# A helical minibinder against an MJ1316 domain

The surface our binder covers lies on a bacterial MJ1316 RNA cyclic group end recognition domain-containing protein. It includes an arginine-rich patch, a helix with exposed hydrophobic side chains, and an acidic tail.

Target: MIPIQDLINRIKWDEEFKRGEFKIGYYDRFKKDIIYVSFSEIDFVPENHFLFEMTDAQGEVHTIPLHRVRRVYKNEKLIWERRAQEILEECVVEDEDEIL

Starting binder: SRAARAAIARREARALAREARRLYKEIKSMSPEEKQKILDMLAQDAMDIVMALKKYASKKELRREKRRMRKILFKILDIVKASQ

Folding the sequences together gives this model.
């Protein structure tokens, strides 16, 4: 699975690939569930490529880390997913760099 | 401060491990959907904590807290996988 940052860059700049409707599913810790937002309703933070912003129906801006993104859909088809097992294996297993 | 943020992240790692141990006692009786939601929540919390530890804590502290979380989180993962 490509890094989420690379996928987002394709959605933003790849003239062929960006044609369509994209949704991003991110984990919301307070709702304890995945929340979906259209790509057209989010803004990216130029000073920090690890964040994005979305404005809710009340006009409040929420800043969300990219590592919370779990799913991306193009035209209702799942094209990118990060499962809980993959998260755990990536973040809680010791790296060889940590041993050295 | 950097030290204060590292201390917060370490406390959160220990709190996550404690909550996971409590959930472990009850998780077998839950529906597959509830098990998956618990796993999703714990995985996200673990990632947030590890990212904070990588940023603010020493490598030794990071390794210690990762081991503590790993011990219980993988037991929960095994239960969720077995129910699928």
């Amino acid at each position: 699975m490509i890094p989420i940052q690379d996928l987002i860059n394709r959605i933003k700049w790849d003239e062929e690939f960006k044609r369509g409707e994209f949704k991003i599913g991110y984990y919301d810790r307070f709702k304890k569930d995945i929340i979906y937002v259209s790509f057209s309703e989010i803004d990216f933070v130029p000073e920090n490529h690890f964040l994005f912003e979305m404005t809710d129906a009340q006009g409040e801006v929420h800043t969300i880390p990219l590592h919370r993104v779990r799913r991306v859909y193009k035209n209702e088809k799942l094209i990118w997913e990060r499962r809980a097992q993959e998260i755990l294996e990536e973040c809680v297993v010791e790296d060889e760099d940590e041993i050295l | 401060s950097r030290a204060a943020r590292a201390a917060i992240a370490r406390r959160e790692a220990r709190a996550l491990a404690r909550e996971a141990r409590r959930l472990y006692k009850e998780i077998k009786s839950m529906s597959p959907e509830e098990k998956q939601k618990i796993l999703d929540m714990l995985a996200q919390d673990a990632m947030d904590i590890v990212m904070a530890l990588k940023k603010y804590a020493s490598k030794k502290e990071l390794r210690r807290e990762k081991r503590r979380m790993r011990k219980i989180l993988f037991k929960i993962l095994d239960i969720v996988k077995a129910s699928q």

The binder has 84 residues. Its second helix lies across the target's R29, R68 and R70 and onto the target helix at A84, I87, L88 and C91. Its third helix follows the target's L88 and V92 toward E94 and E98 in the tail.

All structures and effects here come from a predictive model, not measurement, and real binding may differ. Each step mutates the baseline, the best design so far, which is replaced only by a predicted improvement. Mutated positions always belong to the binder.

## Along the target helix

Step 1 changes L to V at position 73 and F to Y at position 74. Both old side chains touch the target's L88, and F74 also reaches E89, V92 and V93. This variant is predicted to be a stronger binder and becomes the baseline. V73 spans L88 and V92, while Y74 keeps only V92. The shorter valine may let the helices settle together, though either mutation could be responsible.

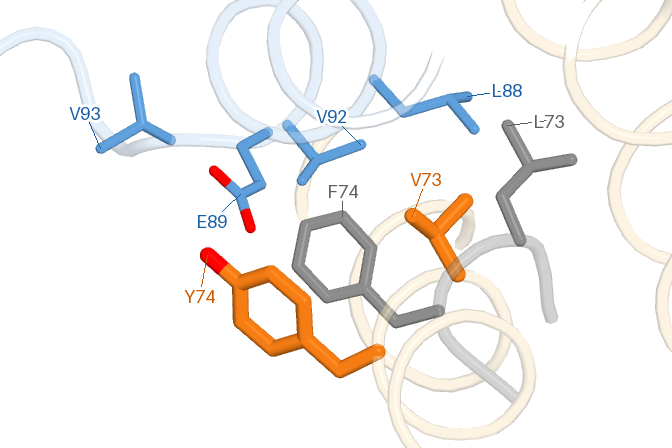
L to V at position 73 and F to Y at position 74 beside the target's L88, E89, V92 and V93, with old side chains gray, new ones orange and target residues blue. The close-ups each come from a single predicted structure, whose polar contacts are dashed; the text follows the consensus of the predictions, so the two can differ.

Step 2 changes A to E at position 43, M to Y at position 47 and V to A at position 80. A43 sits against the target's A84, I87 and L88, M47 meets H67 and I87, and V80 grazes Q85. Judged against the baseline, the predicted hold is far looser. The model cannot place this binder reliably. A glutamate pushed into a small hydrophobic site is a plausible cause, as is the bulky tyrosine.

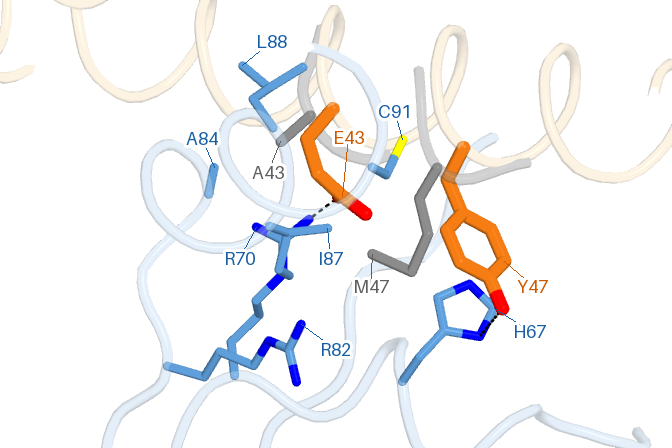
A to E at position 43 and M to Y at position 47, near the target's H67, A84, I87 and L88.

Step 3 changes M to I at position 47 and R to K at position 70. M47 rests on the target's H67 and I87; the binder's R70 lies on V92 and hydrogen-bonds to its backbone. Our model suggests that the pair hardly affects recognition, so the baseline stays. I47 adds a contact with C91, while K70 keeps the packing but loses the hydrogen bond. These may offset each other.

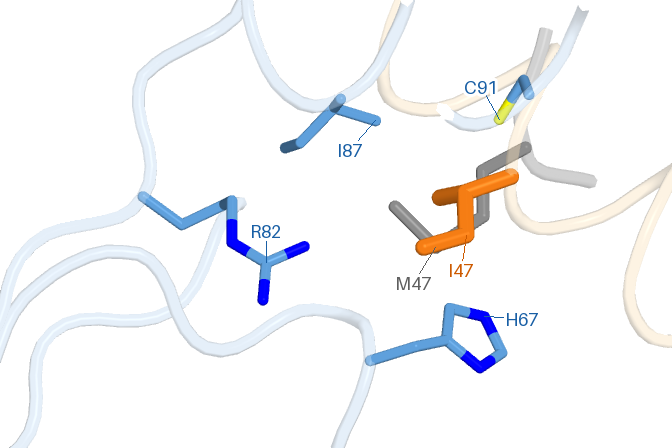
M to I at position 47, with the target's H67, R82, I87 and C91.

Step 4 changes K to E at position 37, which forms a salt bridge with the target's D33, and A to K at position 43, beside A84, I87 and L88. The predicted result is much weaker binding, with no dependable docking. E37 could repel D33, and lysine probably overfills the alanine's space.

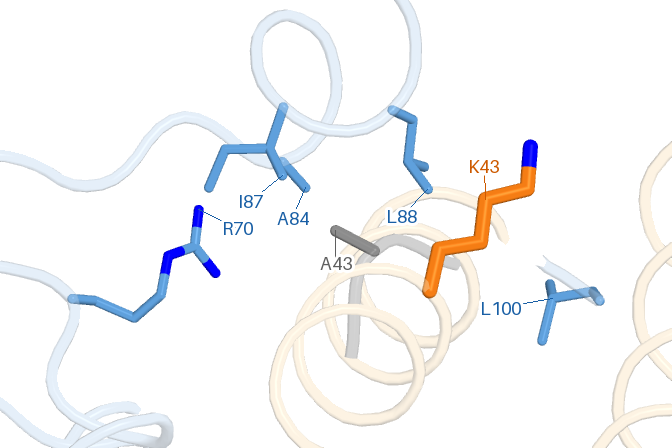
A to K at position 43, near the target's R70, A84, I87 and L88.

## The flanks of the helix and the acidic tail

Step 5 changes D to Y at position 48 and Y to A at position 74. D48 forms a salt bridge with the target's R29 and a hydrogen bond with H67; Y74 leans on V92. The variant is predicted to bind about as well as the baseline and is set aside. Y48 only brushes R29, and A74 has no persistent contact. Apparently neither original side chain is essential here.

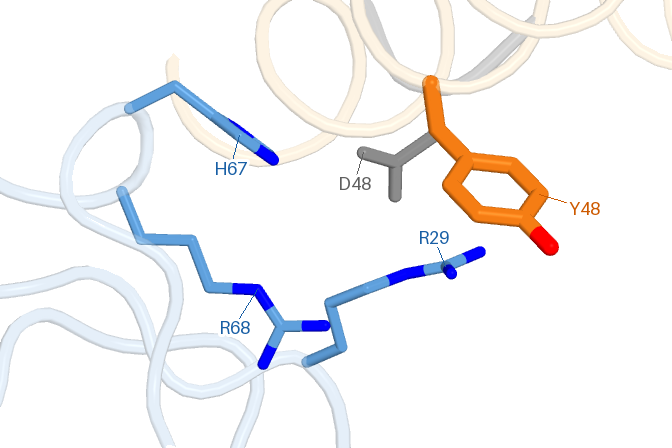
D to Y at position 48, with the target's R29, H67 and R68.

Step 6 changes V to Y at position 73, over the target's L88 and V92, and L to N at position 77, over Q85 and E89. The modelled hold is far looser than the baseline's. Y73 keeps both partners, but N77 retains only Q85. The ring may crowd the helices, or the polar asparagine may cover this surface poorly.

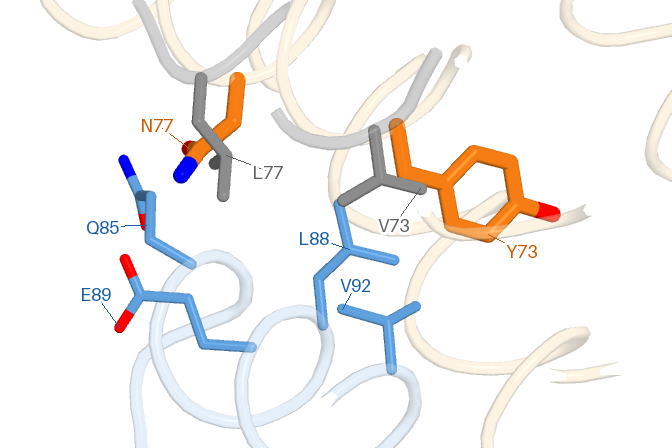
V to Y at position 73 and L to N at position 77, with the target's Q85, L88, E89 and V92.

Step 7 changes A to L at positions 17 and 20, both off the interface in the first helix, and R to K at position 70, which touches the target's V92 and bonds to its backbone. Our model suggests that these mutations enhance recognition, and they enter the baseline. K70 keeps only the packing, and neither leucine engages the target. In the tail, the binder's K59 now pairs with D97, L62 meets E98 and R63 meets E94. The leucines may steady the fold, but no mutation can take sole credit.

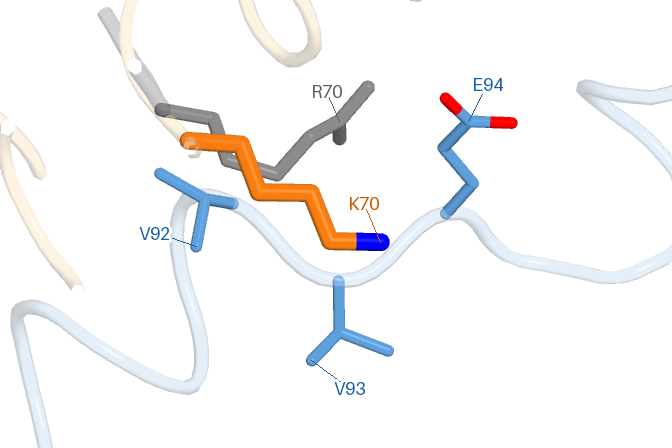
R to K at position 70, with the target's V92, V93 and E94.

Step 8 changes R to K at position 67, which forms a salt bridge with the target's E94, and V to L at position 73, on L88 and V92. What this produces in the model is weaker binding. L73 keeps both partners, but K67 lets go of E94, and the binder's R63 loses its hydrogen bond to the backbone of E98. Lysine may hold the tail less well than the longer arginine.

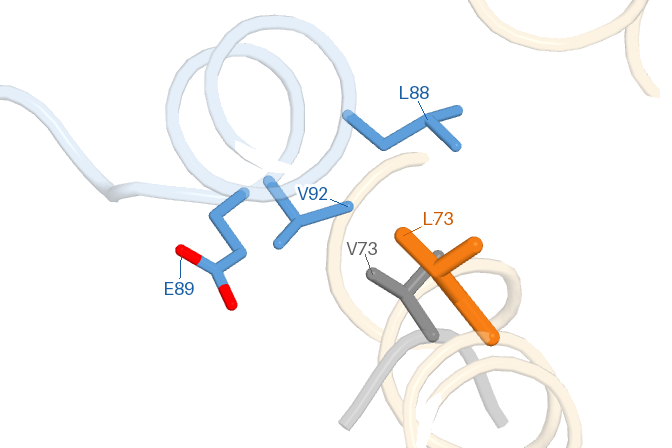
V to L at position 73, with the target's L88, E89 and V92.

## Where the helix meets the arginine patch

Step 9 changes A to R at position 43, R to K at position 63 and Q to A at position 84. A43 faces the target's A84, I87 and L88, R63 touches E94 and the backbone of E98, and Q84 skims Q85. This variant is predicted to be a much weaker binder, with no trustworthy placement. Crowding at position 43 is again the likely cause.

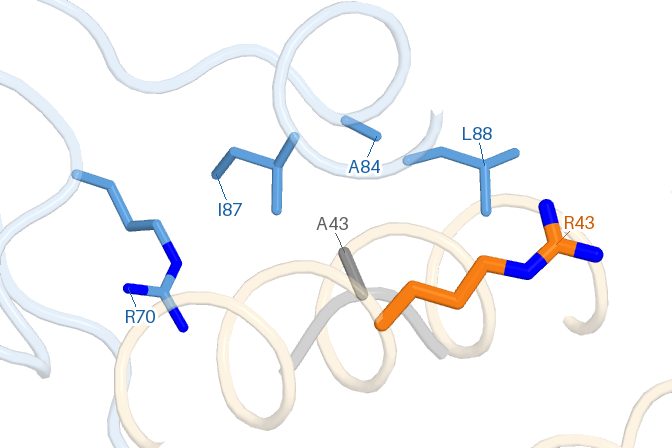
A to R at position 43, near the target's R70, A84, I87 and L88.

Step 10 changes D to G at position 40 and L to F at position 42. D40 rests on the target's Y27 and holds its R70 by a salt bridge and a backbone hydrogen bond; L42 scarcely reaches L88. Against the baseline, the expected hold is far looser. G40 keeps only the backbone bond, and F42 remains marginal. The lost charge pair probably matters, and glycine also tends to destabilize helices.

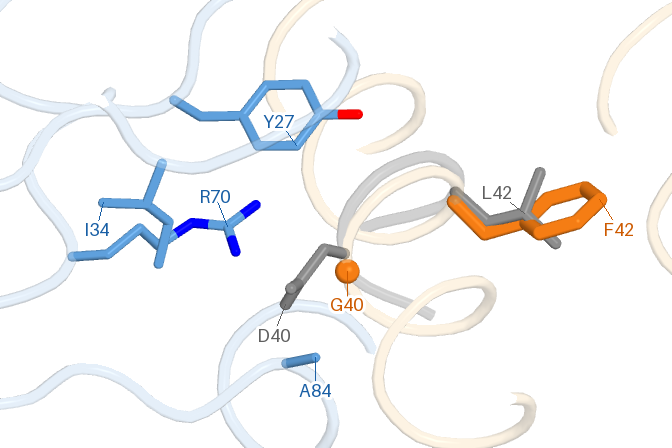
D to G at position 40 and L to F at position 42, with the target's Y27, I34, R70 and A84.

Step 11 changes L to F at position 16, away from the target, and M to I at position 47, against the target's H67, R82 and I87. Our model suggests improved recognition, and both mutations join the baseline. I47 keeps H67 and I87, while F16 stays off the interface. The binder's L42 now meets L88 and Q44 meets R29, but other contacts vanish, so the gain has no clear explanation. Recall that isoleucine here brought no net benefit in step 3.

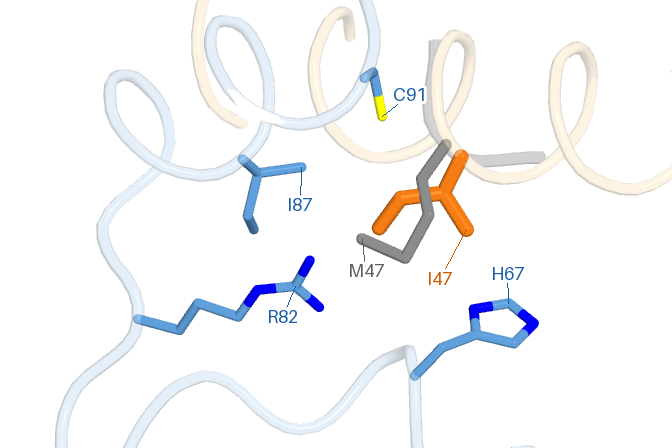
M to I at position 47, with the target's H67, R82, I87 and C91.

Step 12 changes A to L at position 43, on the target's A84 and I87, and I to M at position 47, on H67 and I87. The computed result is much weaker binding, and the docking becomes uncertain. Earlier baselines accommodate methionine, so suspicion falls on leucine: even an uncharged side chain may be too large here.

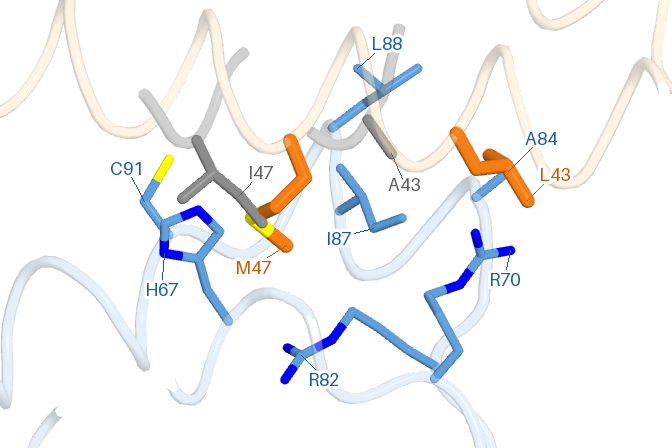
A to L at position 43 and I to M at position 47, near the target's H67, A84, I87 and L88.

Step 13 changes L to M at position 42, A to K at position 46 and M to F at position 69. The old residues touch the target's L88, C91 and, faintly, V92, respectively. The variant is predicted to be a far weaker binder. M42 keeps L88, and F69 makes no lasting contact. K46 touches L88 and hydrogen-bonds to the backbone of I87, L88 and E90. Those bonds may not repay the cost of burying a long, charged side chain.

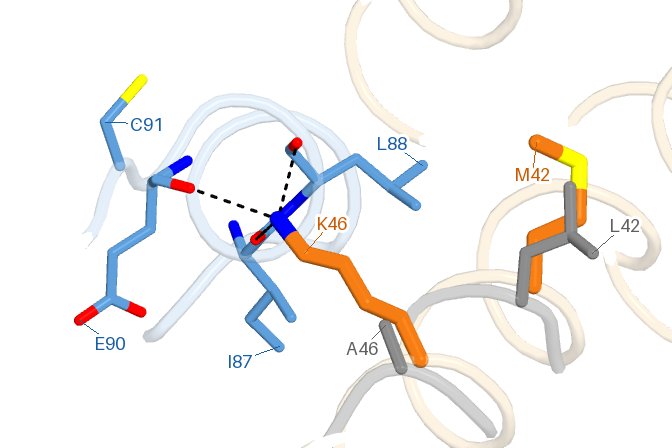
A to K at position 46 and L to M at position 42, with the target's I87, L88, E90 and C91.

Step 14 changes D to N at position 40 and A to L at position 43. D40 engages the target's Y27 and R70, though it lies near the like-charged D33; A43 touches A84 and I87. The predicted hold is much looser than the baseline's, with no convincing arrangement of the chains. Asparagine cannot form the salt bridge, and leucine may again be too bulky.

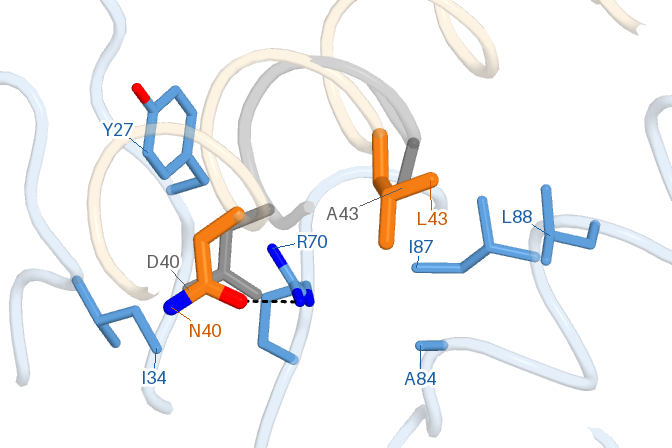
D to N at position 40 and A to L at position 43, near the target's Y27, R70, A84 and I87.

## The charged patch and the tail

Step 15 changes D to A at position 40, D to S at position 45 and K to F at position 54. The aspartates pair with the target's R70 and R29, respectively, and K54 grazes E98. Our model suggests that this severely hinders recognition, and it finds no reliable binding mode. Removing both acids probably leaves the arginine patch poorly matched.

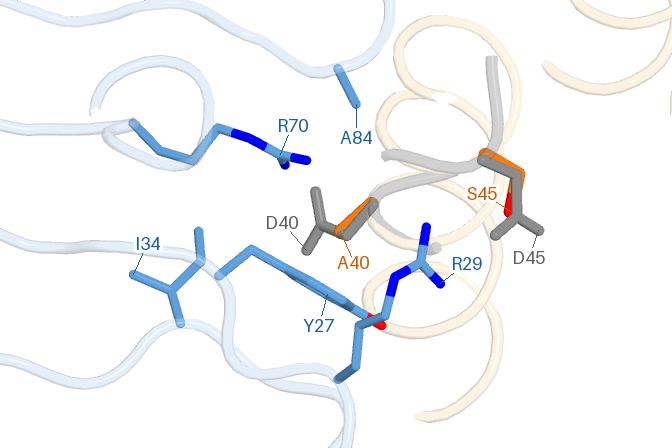
D to A at position 40 and D to S at position 45, laid onto the earlier design's pose near the target's Y27, R29 and R70.

Step 16 changes A to L at position 43, K to D at position 54 and L to A at position 62. A43 meets the target's A84 and I87, while L62 rests on E98 and K54 just reaches it. Much weaker binding is predicted, and the binder's position is unresolved. Leucine at 43 is the recurring suspect, although D54 could also repel the tail.

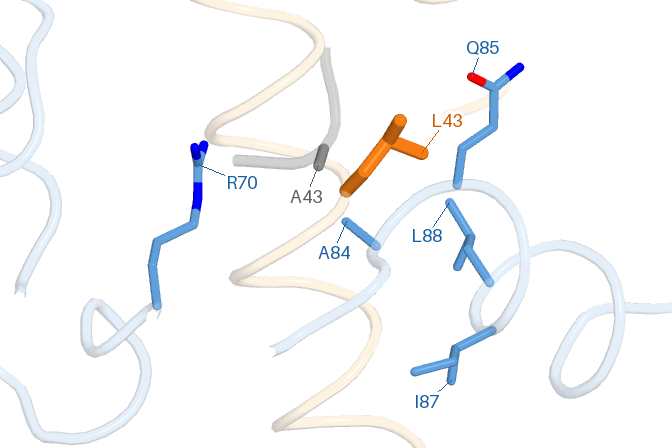
A to L at position 43, near the target's R70, A84, I87 and L88.

Step 17 changes K to Y at position 54, at the fringe of the target's E98, and K to R at position 70, on V92. This variant is predicted to bind far more weakly than the baseline. Y54 has no stable contact, while the restored arginine bonds to the backbone of V92 and pairs with E94. These added contacts do not explain the decline, and the two mutations cannot be separated.

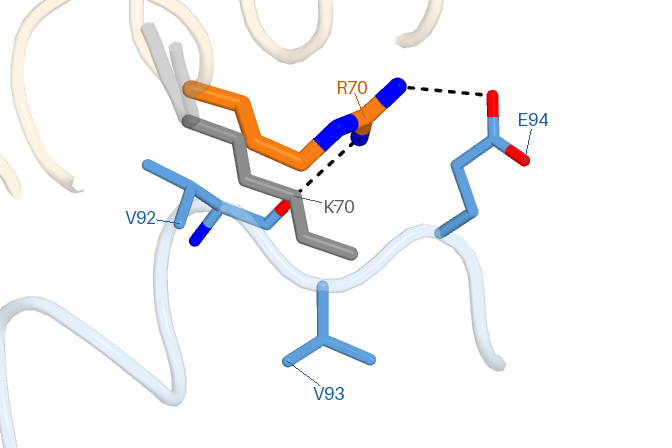
K to R at position 70, with the target's V92, V93 and E94.

## What this surface asks of a binder

The best design comes from step 11 and carries the mutations of steps 1, 7 and 11. It is confidently docked and predicted to bind far better than the start.

Final binder: SRAARAAIARREARAFLRELRRLYKEIKSMSPEEKQKILDMLAQDAIDIVMALKKYASKKELRREKRRMKKIVYKILDIVKASQ

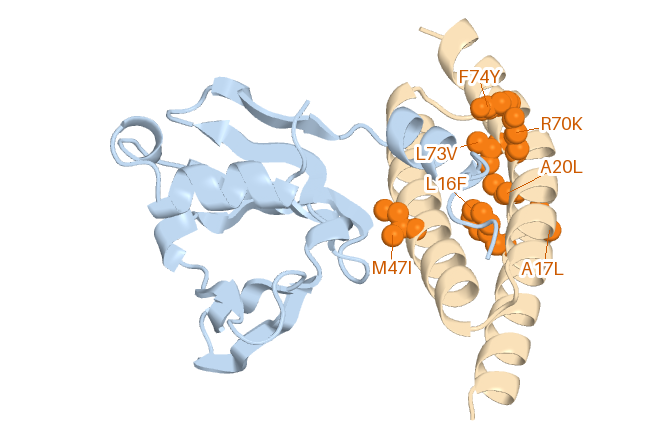
The final complex, with the target pale blue, the binder pale orange and side chains that differ from the start as orange spheres.

Every step combines mutations, so these preferences are inferences. Along the target helix, the predictions favor small side chains where the approach is closest: alanine at binder position 43, against A84 and I87, and probably at 46, against C91. Every variant that enlarges either fares much worse. Moderate hydrophobic residues suit the surroundings, with isoleucine or methionine at 47, valine at 73 and leucine at 77.

At the arginine patch, the predictions favor aspartate at binder position 40, paired with the target's R70. The best design also keeps D45 against R29 and the polar Q44 bonded to the target's H67 and R70. Along the acidic tail, it offers basic residues at 63, 66 and 67, with lysine at 70 covering V92. Binder positions 48 and 74 seem more tolerant, and larger hydrophobic residues at 16, 17 and 20 may help indirectly.

The predictions argue against adding bulk or charge beside the target helix, removing the acid at position 40, or assuming that more contacts mean tighter binding.